# Reading a minibinder interface, one mutation at a time

How can a small helical protein cover an oily patch while also accommodating the acidic side chains and exposed loop backbone around it? That is the problem posed by this site on the coenzyme Q-binding protein COQ10 START domain-containing protein from Pseudomonadota.

Target sequence: MPEVNTSLNLGAVQLERVWTTLCEFERYPEFMEDVLDVTIEQSAGNEIISTWRVLLNGSELTWTERDLFLPDHRIVFQQIDGDLEVWSGEWSIKQVGNDISVQLDVIFDIGIPSLADVLHPIGERAIRANSRQMLEGIRDRILLSQLSKVVTEA

The starting minibinder, 63 residues long: SDIERFKKFMDLLVKNDFTDEEIDKKIQSFLIDYWKRNGWPALTPSELDSFTKVIRIYLKSLR

Predicted structure:
């Protein structure tokens, strides 16, 4: 099963601010162009069930996943039903020197095995582009928050 | 081969000015025939819709 790993260095930002932004899945449509909707279906303890509508290379996909929020600043997700055969992975926050980096790791399978050699490279490219856009959206939301704070305090 | 058949089908879709509705119907027909050729249980309407969306990702990459 193909795996797509994407990361972005956010610079010298507060880890807990990054974590808060990362966890607010239902706000993603506010600042991520290709995330059309995120609905929280269930919430219990450190686990949610969320339903996503997302554009991948201009095609709308819908899925429902289980998300587990962990104390070491990781979010583990696994699809329970949706347009792909397999969709799972992990969000993680890492300290890189004085900087904070966010990583998104995705494992997927389209579910047409005899066409995998043709379909999976295109899927990998579409997922990598979507993942980068999501990470850039998180960075930009945090940057905007910092700029707003500076203006208010001046 | 299945891959060669798929590529020829995609080429047909790229080279013609089919409407979105025509494209979806042709993809669905291809998928139905593909499943039948492999002896798999018939696709449900939900599965057919999902696989059609996935094939469109590939089609858009060719355009």
């Amino acid at each position: 099963m193909p795996e797509v790993n994407t990361s972005l260095n956010l610079g010298a930002v507060q880890l807990e601010r990054v974590w808060t932004t990362l966890c607010e899945f239902e706000r993603y449509p506010e600042f991520m162009e290709d995330v059309l909707d995120v609905t929280i279906e269930q919430s219990a303890g450190n686990e949610i069930i969320s339903t996503w509508r997302v554009l991948l290379n201009g095609s709308e996909l819908t899925w429902t996943e289980r998300d587990l929020f962990l104390p070491d600043h990781r979010i583990v997700f696994q699809q329970i039903d949706g347009d792909l055969e397999v969709w799972s992975g992990e969000w993680s926050i890492k300290q890189v020197g004085n900087d904070i980096s966010v990583q998104l790791d995705v494992i997927f399978d389209i579910g047409i095995p005899s066409l995998a050699d043709v379909l999976h490279p295109i899927g990998e490219r579409a997922i990598r582009a979507n993942s980068r856009q999501m990470l850039e959206g998180i960075r930009d939301r945090i940057l905007l928050s910092q700029l707003s704070k500076v203006v208010t305090e001046a | 081969s299945d891959i060669e058949r798929f590529k020829k089908f995609m080429d047909l879709l790229v080279k013609n000015d089919f409407t979105d509705e025509e494209i979806d119907k042709k993809i669905q027909s291809f998928l139905i025939d593909y499943w039948k050729r492999n002896g798999w249980p018939a696709l449900t309407p939900s599965e057919l819709d999902s696989f059609t969306k996935v094939i469109r990702i590939y089609l858009k990459s060719l355009r």

Every structure here is a model, and every effect on binding is computed from such models rather than measured. Each step makes one binder mutation in the working design, the best version so far.

## Step 1: I55Q

Binder I55, on helix 3, rests against target L119. What happens when it becomes glutamine?

Predicted affinity decreases sharply, so isoleucine stays. The variant cannot be placed reliably on the target, leaving its contacts unknown. A polar amide is probably a poor partner for this hydrophobic spot.

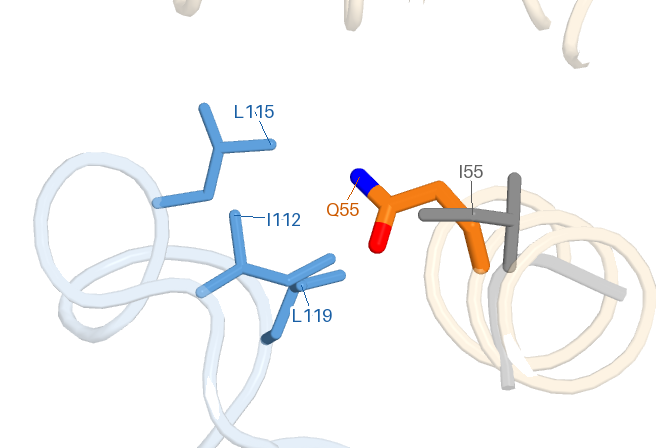
I55Q laid onto the earlier design's pose, with the old side chain gray, the new one orange, and target I112, L115 and L119 blue. Only one of the repeated predictions is pictured each time, with dashes for its possible hydrogen bonds; only those that persist from model to model count as bonds in the text.

## Step 2: F51L

On the same helix, F51 lies against target loop residues G111 and I112. How does leucine compare?

Predicted affinity is lower, and the mutation is dropped. Leucine touches I112 but misses G111, suggesting that it covers less of the loop.

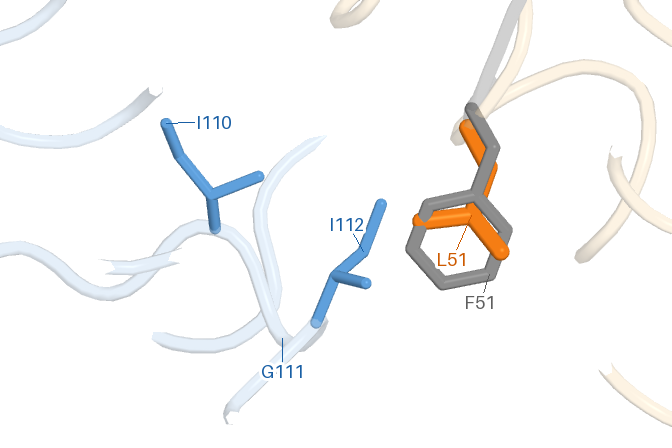
F51L beside target I110, G111 and I112.

## Step 3: K53R

Binder K53, on helix 3, touches target L61 and D83, forms a salt bridge with D83 and makes a backbone hydrogen bond to target S59. What does arginine do here?

It lowers predicted affinity, so lysine remains. Only the salt bridge survives, which implies that positive charge alone is not enough.

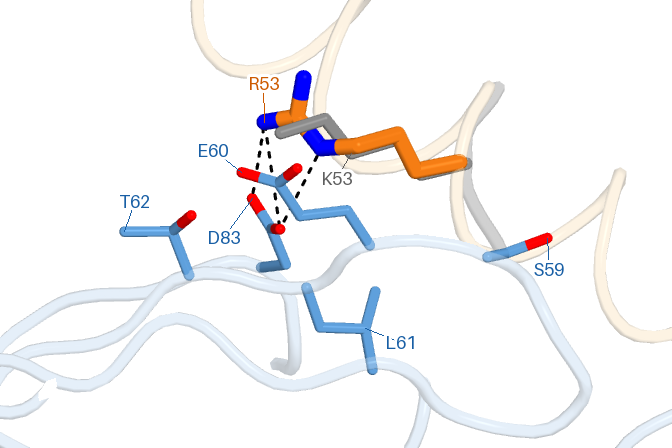
K53R with target S59, L61 and D83.

## Step 4: F51K

What if binder F51, still against target G111 and I112, becomes lysine?

Predicted affinity increases greatly, and F51K enters the working design. Lysine keeps the I112 contact, hydrogen-bonds to the G111 backbone and forms a salt bridge with target E85. Its hydrocarbon stem apparently does the nonpolar work while its charged tip reaches partners that a phenyl ring cannot satisfy. Binder Y34, W35 and W40 also gain contacts with target P113, though Y34 leaves I112.

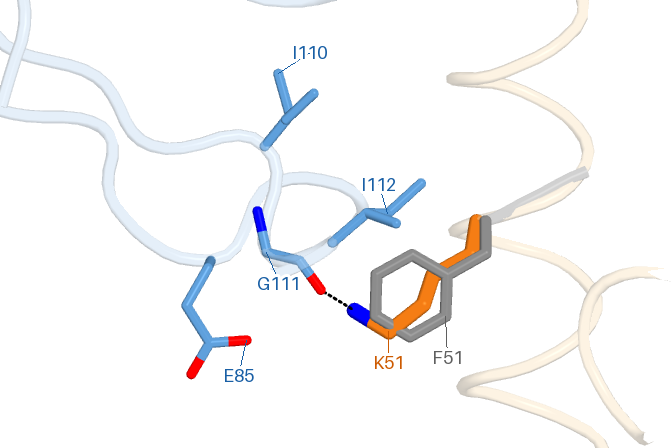
F51K with target E85, G111 and I112.

## Step 5: I3E

Binder I3, on helix 1, touches target V118. How does glutamate fare there?

Predicted affinity decreases, and isoleucine is retained. Glutamate still reaches V118 but sits near target D117, so repulsion between the acids is the likely cost.

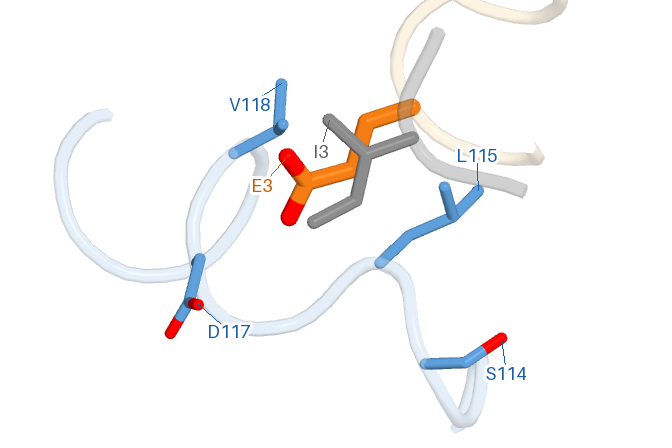
I3E near target D117 and V118.

## Step 6: Y58R

From binder helix 3, Y58 leans on V118, L119 and I122 of a target helix. What follows a change to arginine?

Predicted affinity is much lower, so tyrosine stays. Arginine keeps L119 and I122 but loses V118, and binder D49 ends up near the like-charged target D83. A flexible, charged chain probably covers this oily surface poorly.

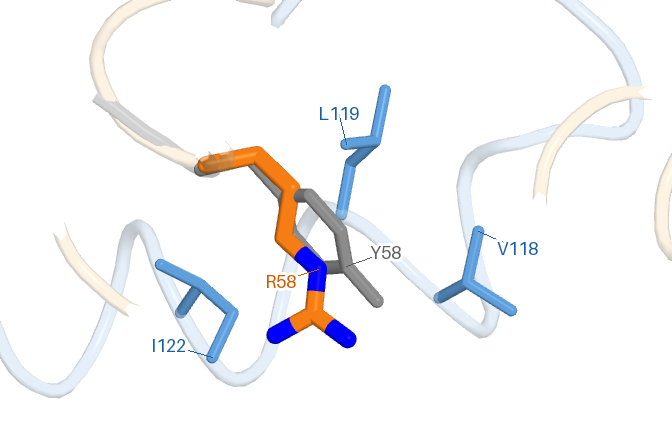
Y58R against target V118, L119 and I122.

## Step 7: S50Y

The small S50 of binder helix 3 touches and hydrogen-bonds to target D83. What is the effect of tyrosine?

A large decrease in predicted affinity rules it out. The ring meets target G82 and D83 without the hydrogen bond, and bonds to target S114 and S59 disappear elsewhere. Its bulk may shift the whole binder.

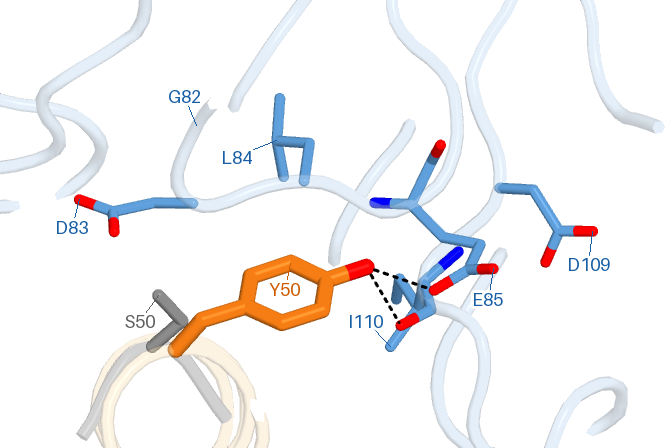
S50Y beside target G82 and D83.

## Step 8: D2W

Binder D2, on helix 1, hydrogen-bonds to target S114. How does the design respond to tryptophan?

Predicted affinity decreases steeply, and aspartate is kept. Tryptophan only grazes target L115, while other contacts rearrange. The mutation seems to trade a hydrogen bond for a large ring with little to rest on.

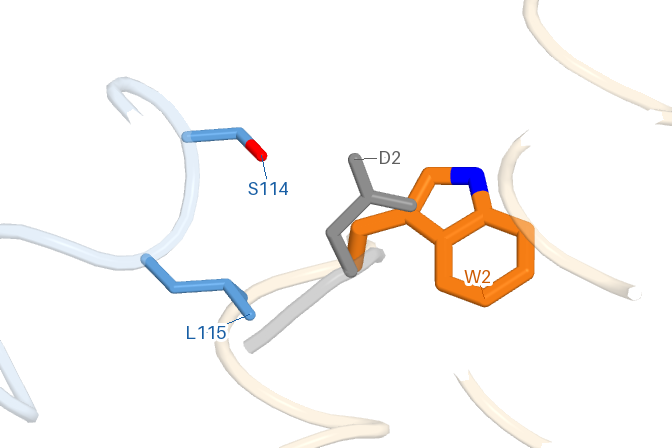
D2W near target S114 and L115.

## Step 9: K53H

Binder K53 still engages target S59, L61 and D83. What if histidine takes its place?

The variant has far lower predicted affinity and is set aside. Histidine hydrogen-bonds to the backbone of target E60 but keeps none of lysine's contacts. Binder D2 and Y34 also lose bonds to target S114, suggesting a wider disturbance of the fit.

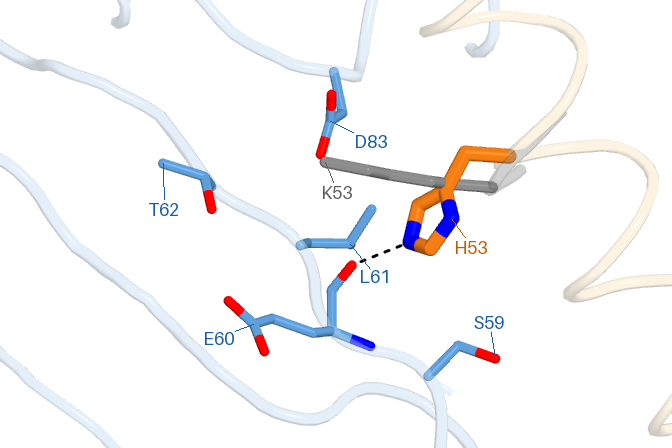
K53H with target S59, E60, L61 and D83.

## Step 10: Y58H

How does histidine do in place of binder Y58, against target V118, L119 and I122?

Predicted affinity is lower, leaving the working design unchanged. Histidine touches the same residues, although binder D2 loses its bond to target S114. The smaller ring may cover the patch less fully.

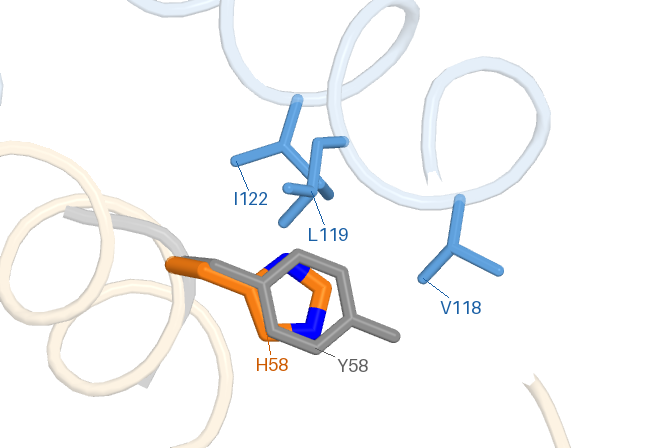
Y58H against target V118, L119 and I122.

## Step 11: K60N

Near the end of binder helix 3, K60 touches target G58 and hydrogen-bonds to its backbone. What does asparagine change?

Predicted affinity is higher, and K60N is carried forward. Both the contact and the backbone hydrogen bond move to target N57. The shorter amide may suit this loop better, despite some lost contacts with target P113 and L61.

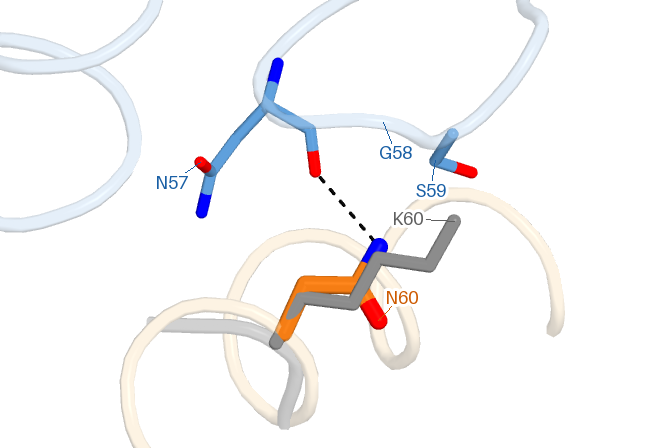
K60N beside target N57, G58 and S59.

## Step 12: W35Y

Binder W35, on helix 2, sits against target I112. What happens with tyrosine?

Predicted affinity is about the same, so tryptophan stays. Tyrosine gives up I112 for a hydrogen bond to the backbone of target G111. Elsewhere a bond to target P113 appears and bonds to S114 vanish, so gains and losses plausibly cancel.

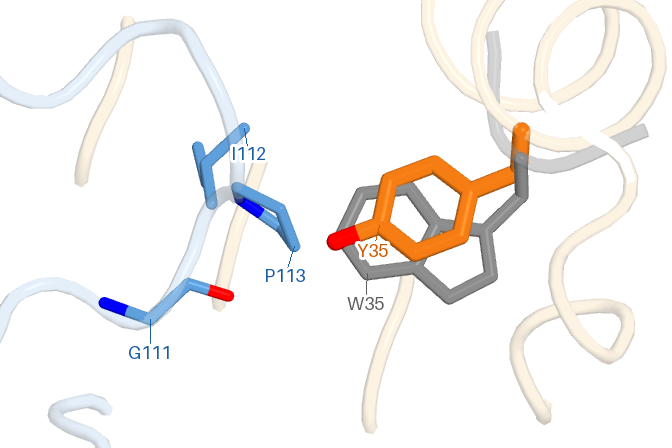
W35Y with target G111, I112 and P113.

## Step 13: Y58F

Binder Y58 still covers target V118, L119 and I122. What comes of removing just its hydroxyl?

Predicted affinity decreases greatly, and the mutation is rejected. Phenylalanine keeps L119 but otherwise settles against target F108, I110 and G123, while binder S50 and D2 lose their hydrogen bonds. The hydroxyl may keep the ring from sinking into a position that disrupts the rest of the interface.

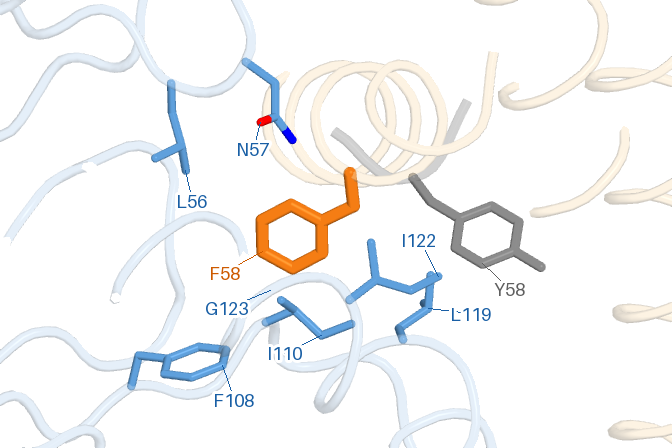
Y58F among target F108, I110, L119, I122 and G123.

## Step 14: F6Y

On binder helix 1, F6 nestles among target L115, V118 and L119. What comes of adding a hydroxyl?

With tyrosine, predicted affinity is lower, so F6 remains. The ring loses V118, and binder D2 and Y34 lose bonds to target S114. A polar tip probably fits awkwardly in this hydrophobic cluster.

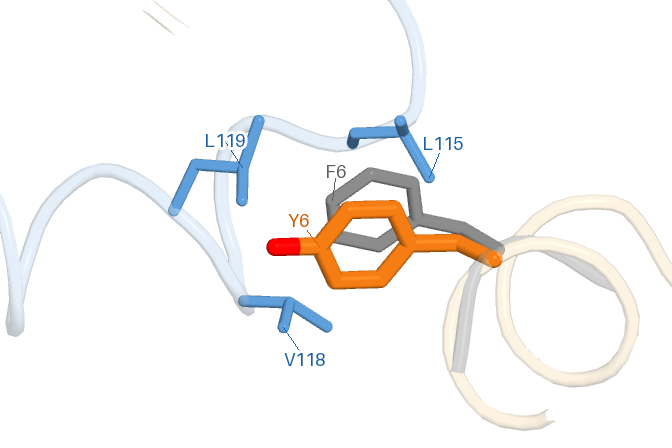
F6Y among target L115, V118 and L119.

## Step 15: Y34L

Binder Y34, on helix 2, touches target I112 and L115 and hydrogen-bonds to the side chain and backbone of target S114. How does leucine compare?

Predicted affinity increases, and Y34L joins the working design. Leucine touches only L115, but binder D2 and W40 now lie against S114, and binder I3 moves from target V118 to L115. The smaller residue may let its neighbors settle around the loop, outweighing the lost hydrogen bonds.

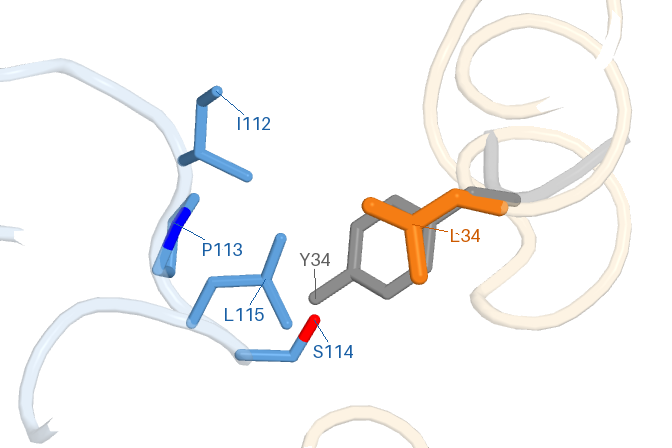
Y34L beside target I112, S114 and L115.

## Step 16: V54I

Binder V54, on helix 3, contacts target I110. What does isoleucine's extra carbon do?

Predicted affinity hardly moves, and valine is retained. Isoleucine also reaches target L61 and L84, but binder I55 loses target L119, which may offset the gain.

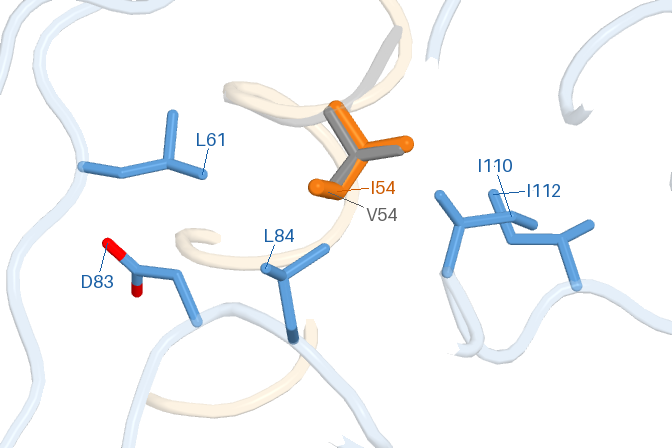
V54I with target L61, L84 and I110.

## Step 17: F6W

What if binder F6, amid target L115, V118 and L119, becomes tryptophan?

Predicted affinity decreases, so phenylalanine stays. Tryptophan keeps the same partners, but binder I55 and S61 lose target L119 and I122, respectively. The larger ring may prop helix 3 away from the target.

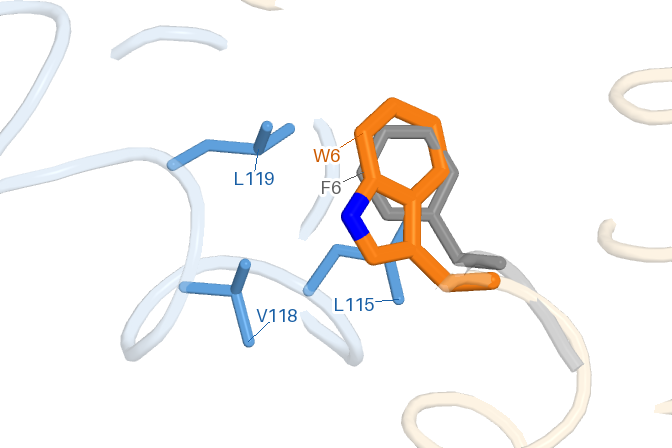
F6W among target L115, V118 and L119.

## Step 18: I3V

Binder I3 now rests on target L115. How does the shorter valine fare?

Predicted affinity is essentially unchanged, and isoleucine stays. Valine merely brushes target S114 and L115, suggesting that close packing here contributes little.

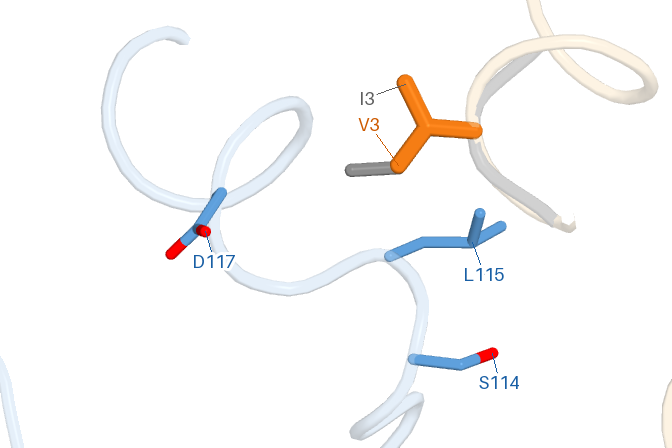
I3V near target S114, L115 and D117.

## Step 19: K53S

Binder K53 has its salt bridge with target D83 and its backbone hydrogen bond to target S59. What happens with serine?

Predicted affinity holds about level, so lysine is kept. Serine retains only the S59 bond. Arginine and histidine both lose that bond in earlier working designs, so backbone placement may matter more here than charge.

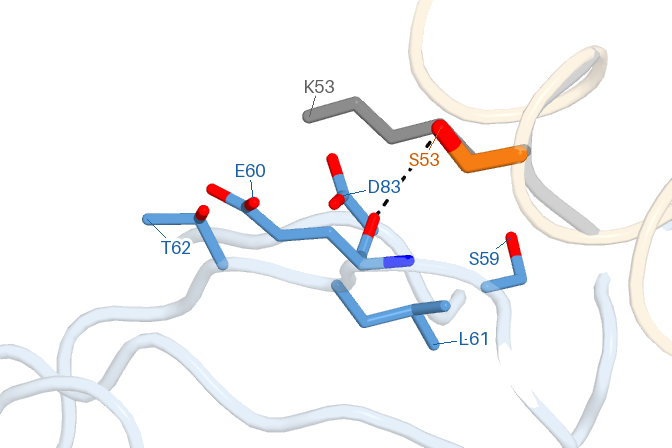
K53S with target S59, L61 and D83.

## The final design: Y34L + F51K + K60N

The best design overall carries Y34L + F51K + K60N. Its predicted affinity is much higher than the starting design's, and its interface is modelled with confidence.

Final sequence: SDIERFKKFMDLLVKNDFTDEEIDKKIQSFLIDLWKRNGWPALTPSELDSKTKVIRIYLNSLR

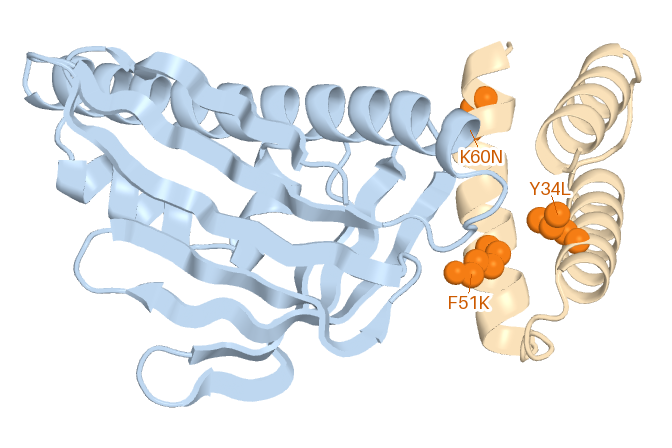
The final complex, with the target pale blue, the binder pale orange, and the Y34L, F51K and K60N side chains as orange spheres.

## What this target wants from a binder

The predictions favor a hydrophobic center in which binder F6, L34, I55 and Y58 cover target L115, V118, L119 and I122. Shape matters: phenylalanine is preferred to larger rings at position 6, leucine to tyrosine at 34, and tyrosine to every replacement tried at 58.

Around that center, they favor polar residues matched to nearby partners. Binder K51 reaches target E85 and the G111 backbone, while the short D2, S50 and N60 hydrogen-bond to target S114, D83 and N57, respectively. Binder positions 3, 35 and 54 tolerate conservative mutations, and position 53 accepts lysine or serine, both of which preserve the backbone bond to target S59.

The models disfavor bulky rings at binder positions 2 and 50, a polar amide at 55, arginine or histidine at 53, and an acid at position 3, beside target D117.